Target, a bacterial glyoxalase-like domain-containing protein: MTQVARRMGAVFVDRCSQSWIVRDPDGNFWILPSAADGWRRRQPYDADKSDHLEPVPAHYRTMLGLPF

Starting antibody Fv, numbered sequentially along each chain: VH: QVQLVQSGAEVKKPGASVKVSCKASGYTFDDGGISWVRQAPGQGIEWMGWIIPKYGMTNYAQKVQGRVTMTTDRSTSTAYMDLRSLRSDDTAVYYCARMSGDDDDGEDELDRKHVWGQGTTVTVSS VL: DVVMTQSPLSLPVTLGQPASISCRSSQSVDSDDGDSSLNWFQQRPGQSPRRLIYKASNRASGVPDRFSGSGSGTDFTLKISRVEAEDVGFYYCMQDFGLPWTFGGGTKVEIK

All structures and outcomes here were computed, and none has been confirmed by experiment.

## Trial 1: H:K54E + H:D104E

H:K54 formed a salt bridge with target E54, while H:D104 had no lasting contact (H: and L: mark the antibody's heavy and light chains; target residues have no prefix). With both changed to glutamate, computed binding went up, and this design became the current lead.

H:E54 hydrogen-bonded to Y60 despite lying near the like charge of target E54. H:Y55 left target E54 for Y60, which also gained hydrogen bonds from the H:D30 and H:G32 backbones. Engaging Y60 probably outweighed the lost salt bridge.

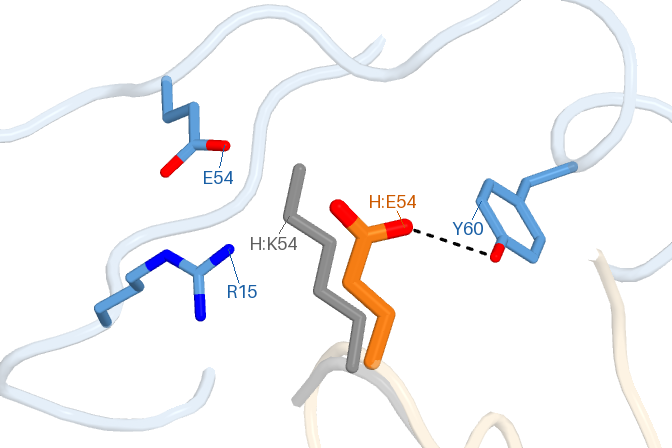
H:K54E near target R15, E54 and Y60, with the old side chain gray, the new one orange and the target blue. Each close-up shows one of several predicted models, with close polar atoms joined by dashes; the discussion ignores those that don't recur across predictions.

## Trial 2: H:M99E + L:D96N

H:M99 had no regular partner, and L:D96 only grazed T62. The variant was a better predicted binder, so both changes were carried forward.

H:E99 lay against M63, L:N96 settled onto T62, and H:D31 gained a hydrogen bond to target H59. Either change could have improved the fit against this helix.

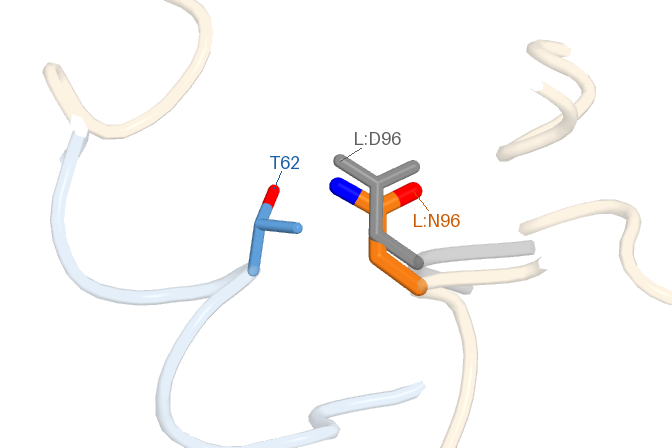
L:D96N beside target T62.

## Trial 3: H:G56R + L:F97E

H:G56 brushed Q18, and L:F97 rested on P67. This pair ranked far worse than the current lead and was dropped.

The arginine got no firmer hold on Q18, while L:E97 only skimmed G65 and L66. Hydrogen bonds from H:D31 to H59 and from the L:D32 backbone to P67 disappeared. A carboxylate may suit this nonpolar stretch poorly.

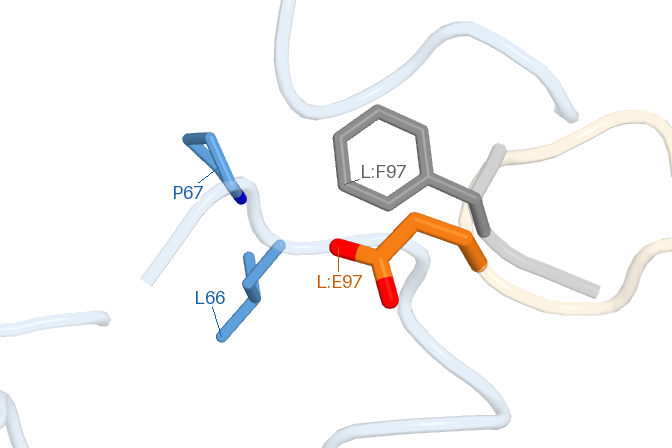
L:F97E near target L66 and P67.

## Trial 4: H:G32S + H:G33R

In CDR-H1, the H:G32 backbone hydrogen-bonded to Y60, and H:G33 lightly touched M63. Replacing both glycines was computed to be highly unfavorable.

The antibody could not be placed reliably, so its contacts were unknown. A bulky arginine so near the target helix may have lacked room.

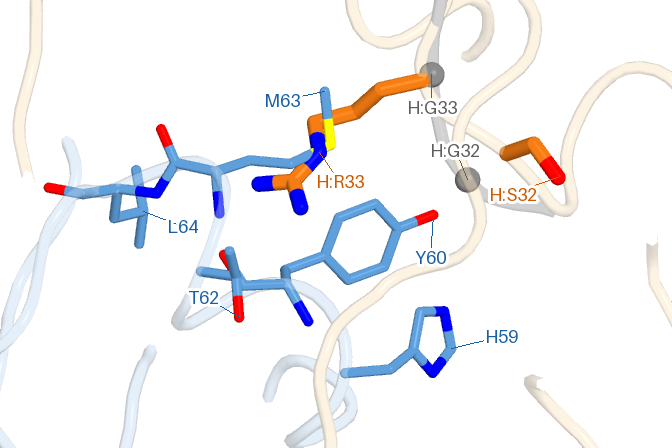
H:G32S + H:G33R overlaid on the current lead's pose, with target H59, Y60, T62, M63 and L64.

## Trial 5: H:D31N + H:N59M

H:D31 hydrogen-bonded to target H59, while H:N59 bonded to the A35 backbone and lay against A36. Computed binding went down sharply.

H:N31 had no stable contact, and the L:D32 backbone bond to P67 was lost. H:M59 spread over S34, A35 and A36, but methionine cannot reproduce an amide's hydrogen bonding. The added packing apparently did not repay the lost polar contacts.

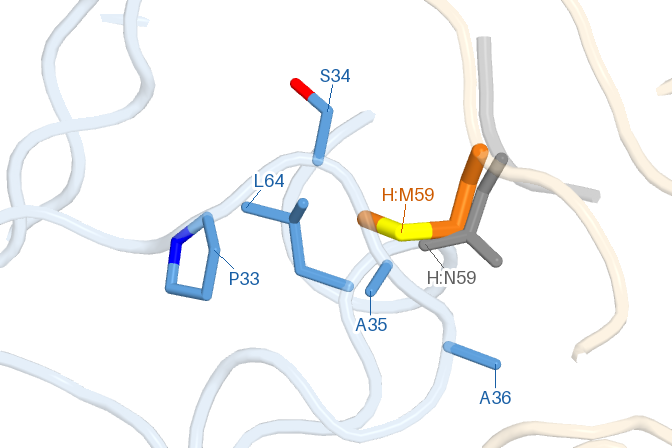
H:N59M beside target P33 to A36 and L64.

## Trial 6: H:N59G + L:F97W

H:N59 held A35 and A36, and the L:F97 ring covered P67. The result was a much poorer predicted binder.

H:G59 hardly reached S34, L:W97 only brushed G65 and L66, and H:D31 lost its bond to H59. Although H:W47 picked up A36, removing the amide, enlarging the ring or both probably loosened the fit.

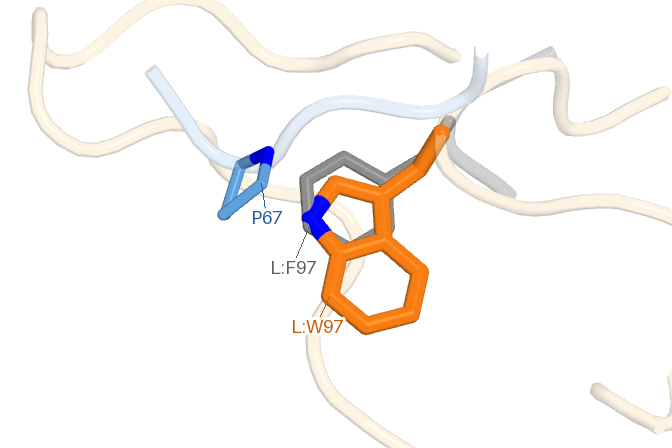
L:F97W near target P67.

## Trial 7: H:Y55M + H:D103F

H:Y55 nestled among V13, R15, W20, V56 and Y60, and H:D103 leaned on H59. These changes were expected to reduce affinity and were not kept.

H:F103 stayed on H59. H:M55 made a backbone hydrogen bond to R15 but packed only against target E54 and V56, and the bond from H:D31 to H59 was lost. A flexible chain likely filled this site less well than a ring.

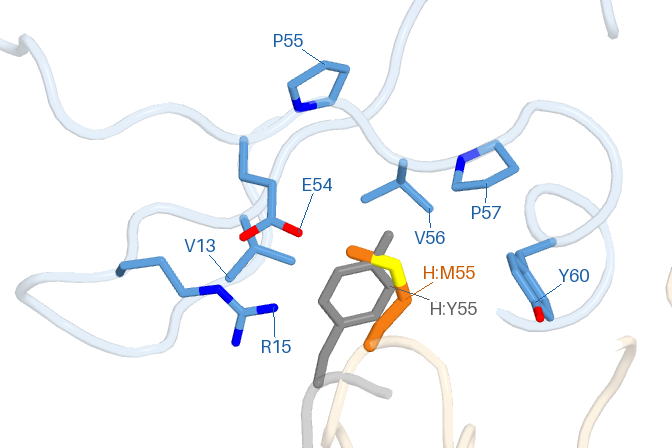
H:Y55M among target V13, R15, E54, V56 and Y60.

## Trial 8: H:H114Y + L:W101R

H:H114 made no persistent contact, whereas L:W101 pressed against M63. The variant ranked far worse.

H:Y114 found no partner, and L:R101 scarcely met M63. H:D31, H:G32 and H:W50 lost their hydrogen bonds to the helix, although H:Y60 gained backbone bonds to S34 and A36. Trading an aromatic face for a charge beside methionine was the likelier cause.

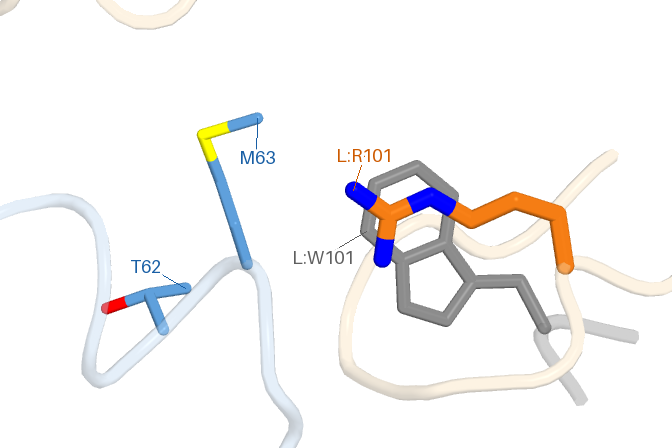
L:W101R beside target T62 and M63.

## Trial 9: H:I51Q + H:D103E

H:I51 had no consistent contact, and H:D103 lay against H59. Computed binding went down relative to the current lead.

H:Q51 and H:E103 made only glancing contacts, with M63 and T62 respectively, and H:D31 no longer bonded to H59. A looser hold on that histidine may explain the decline.

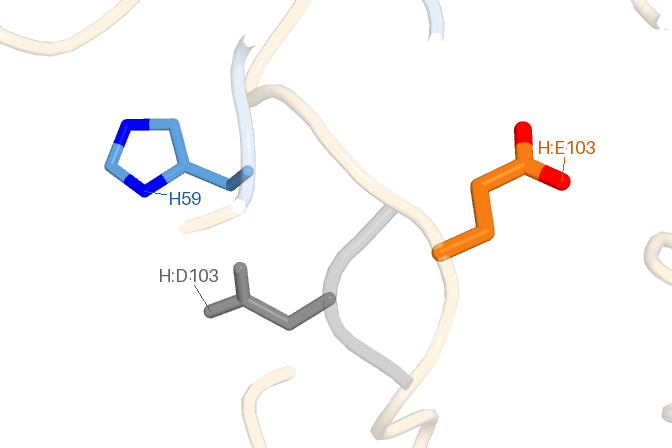
H:D103E near target H59.

## Trial 10: H:Y55R + H:M57S

H:Y55 occupied the site lined by V13, R15, W20, V56 and Y60, while H:M57 ran along Q18, S19 and W20. Changing both was expected to reduce affinity greatly.

No trustworthy bound arrangement emerged. Plausibly, CDR-H2 had lost too much nonpolar surface around W20, and the arginine may also have been repelled by R15.

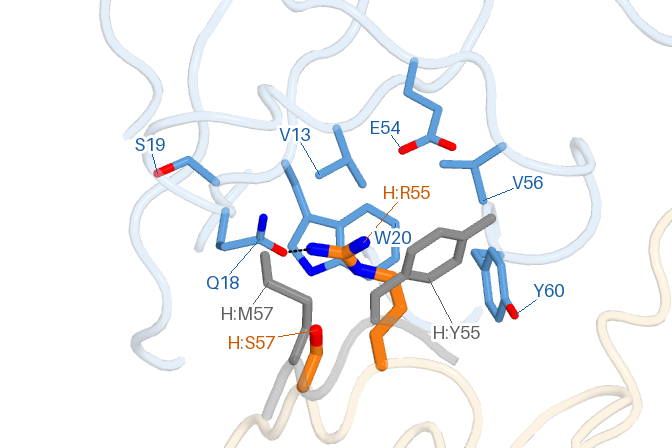
H:Y55R + H:M57S with target V13, Q18, S19, W20, V56 and Y60.

## Trial 11: H:G33E + L:N96V

H:G33 sat just within reach of M63, and L:N96 rested on T62. The combination was computed to be strongly unfavorable.

H:E33 packed against M63, but its neighbors H:D31 and H:G32 lost their hydrogen bonds to H59 and Y60, and L:V96 kept little contact with T62. As in trial 4, a long side chain replacing H:G33 may have displaced CDR-H1.

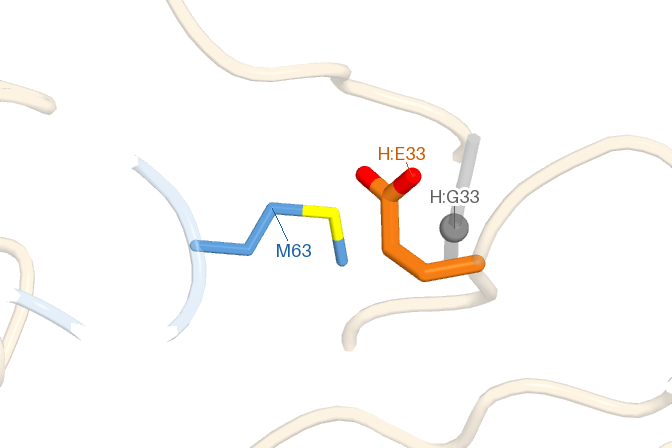
H:G33E beside target M63.

## Trial 12: H:M57S + H:E99I

H:M57 covered Q18, S19 and W20, and H:E99 contacted M63. This design was a far poorer predicted binder than the current lead.

H:S57 retained only W20, and H:I99 had no lasting contact. The hydrogen bonds from H:D31 to H59 and L:D32 to P67 also went. Both positions seemed to benefit from a longer side chain.

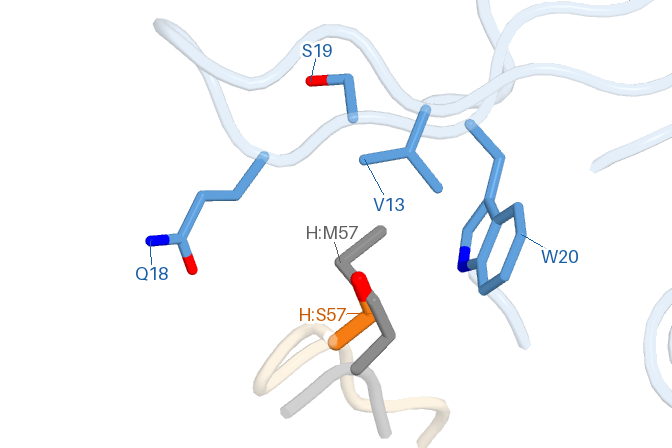
H:M57S near target V13, Q18, S19 and W20.

## Trial 13: H:D31I + L:N96D

H:D31 supplied a hydrogen bond to H59, and L:N96, here returned to its starting aspartate, lay on T62. The pair ranked worse.

L:D96 still met T62, whereas H:I31, whose side chain cannot hydrogen-bond, merely grazed Y60. The missing bond was a likely cause, though the restored charge at L:D96 could have contributed.

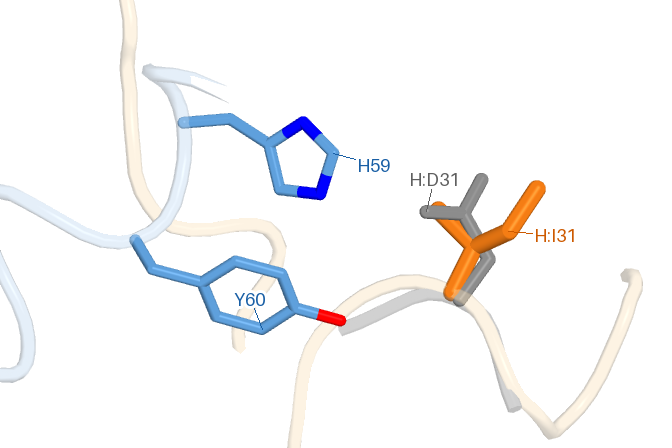
H:D31I near target H59 and Y60.

## Trial 14: H:G32Y + L:G98Y

H:G32 bonded through its backbone to Y60, and L:G98 skimmed G65. Computed binding was essentially unchanged, and the current lead stayed.

H:Y32 touched Y60 lightly, and L:Y98 had no regular partner. H:D31 exchanged its side-chain bond to H59 for backbone bonds to H59 and Y60, while L:W101 added contact with T62. Gains and losses appeared to cancel.

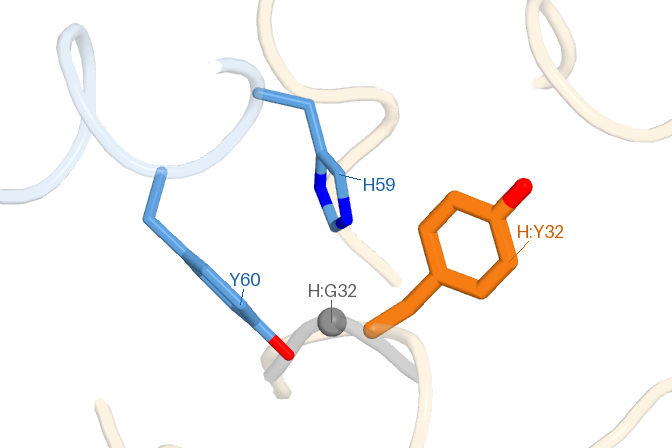
H:G32Y near target H59 and Y60.

## Trial 15: H:G101F + L:F97S

H:G101 made faint contact with H59, and L:F97 sat against P67. Together the changes were computed to be very unfavorable.

H:F101 packed against H59, Y60 and M63, yet H:D31 and H:G32 lost their hydrogen bonds there. L:S97 only brushed G65 and L66. The new ring may have crowded CDR-H1, though its effect could not be separated from the loss of L:F97.

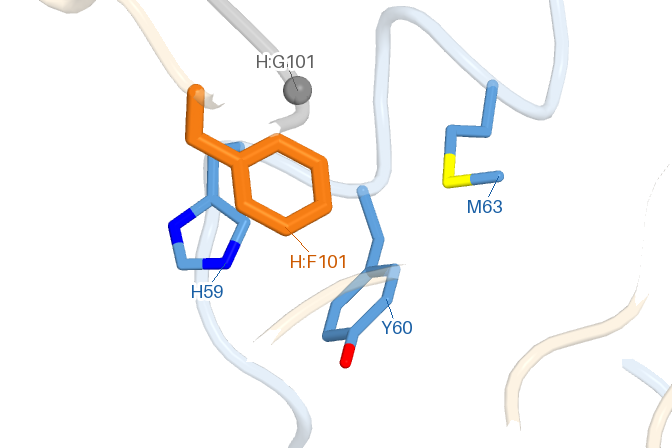
H:G101F beside target H59, Y60 and M63.

## Trial 16: L:S31N + L:S37L

In CDR-L1, L:S31 just reached P67, and L:S37 had no stable contact. These changes were expected to enhance affinity, and the variant became the current lead.

L:N31 and L:D32 both packed against P67, and L:L37 lightly touched T62. L:F97 left P67, H:N59 lost its bond to A35, and L:L99 left A36, so those contacts were apparently dispensable here. Better coverage of the proline by CDR-L1 probably compensated.

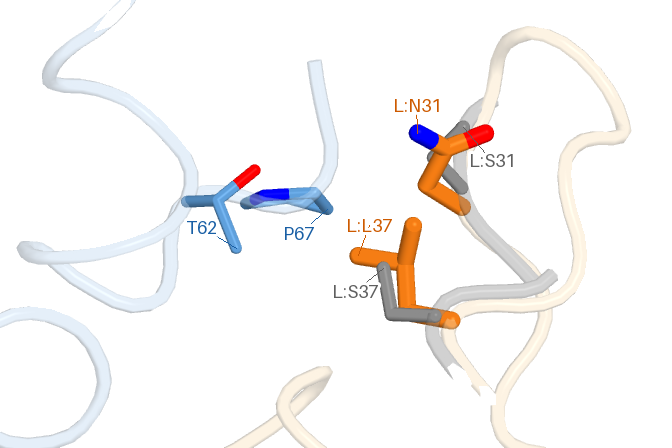
L:S31N + L:S37L near target T62 and P67.

## Trial 17: H:Y55N + L:F97Y

H:Y55 still contacted V13, R15, W20, V56 and Y60, while L:F97 now only grazed G65. Computed binding went down steeply.

H:N55 kept marginal contact with V13, Q18 and W20, as did L:Y97 with G65 and P67. CDR-H1 lost its hydrogen bonds to H59 and Y60. Alongside the methionine and arginine variants, this suggested that the H:Y55 site favored an aromatic ring.

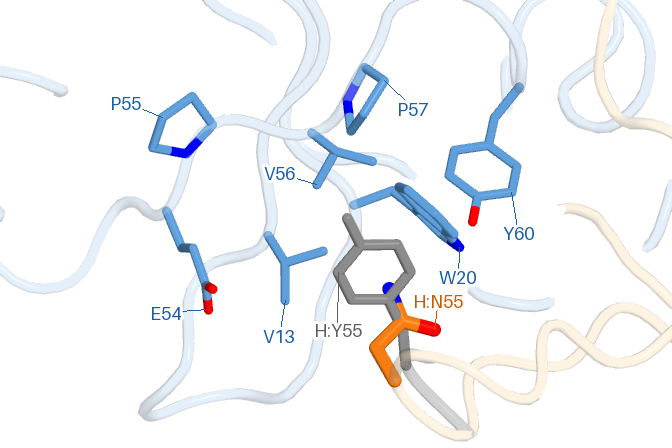
H:Y55N among target V13, W20, E54, V56 and Y60.

## The resulting design and what the target favors

The best design came from trial 16 and was a far better predicted binder than the start. It carried H:K54E + H:M99E + H:D104E + L:S31N + L:S37L + L:D96N.

Final sequence: VH: QVQLVQSGAEVKKPGASVKVSCKASGYTFDDGGISWVRQAPGQGIEWMGWIIPEYGMTNYAQKVQGRVTMTTDRSTSTAYMDLRSLRSDDTAVYYCARESGDDEDGEDELDRKHVWGQGTTVTVSS VL: DVVMTQSPLSLPVTLGQPASISCRSSQSVDNDDGDSLLNWFQQRPGQSPRRLIYKASNRASGVPDRFSGSGSGTDFTLKISRVEAEDVGFYYCMQNFGLPWTFGGGTKVEIK

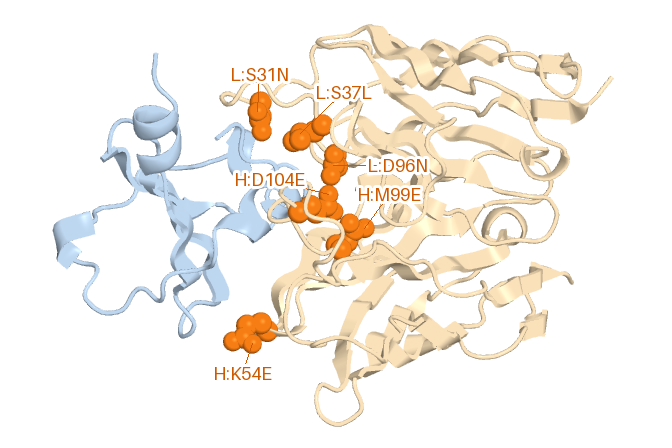
The final complex, with the target pale blue, the antibody pale orange and the changed side chains as orange spheres.

The final interface was confidently predicted, but changes always came in pairs, so preferences at single positions remain inferences.

Along the target helix from H59 to L64, the predictions favored hydrogen bonds at one end and packing at the other. An aspartate at H:D31 and the H:D102 backbone bonded to H59, while the H:D30 and H:G32 backbones held Y60. M63 was surrounded by the large nonpolar H:W50, H:I52 and L:W101, together with H:E99. The amide L:N96 covered T62, and the aliphatic L:L99 covered L64.

Around W20, they favored an aromatic ring at H:Y55 and a long nonpolar side chain at H:M57. Nearby, H:E54 formed a salt bridge with R15 in the final model, and the H:N59 amide bonded to the A36 backbone. On the light chain, small polar residues suited P67: L:N31 and L:D32 lay against it, and L:D32 also paired with the charge of R6.

The predictions argued against long or bulky side chains at H:G33 and H:G101, shortening H:M57, removing the hydrogen-bonding groups of H:D31 or H:N59, and replacing H:Y55 or L:W101. Every pair that altered L:F97 also ranked far worse, although its modest contacts did not fully explain why. Extra packing generally did not pay when it cost CDR-H1 its hydrogen bonds to H59 and Y60.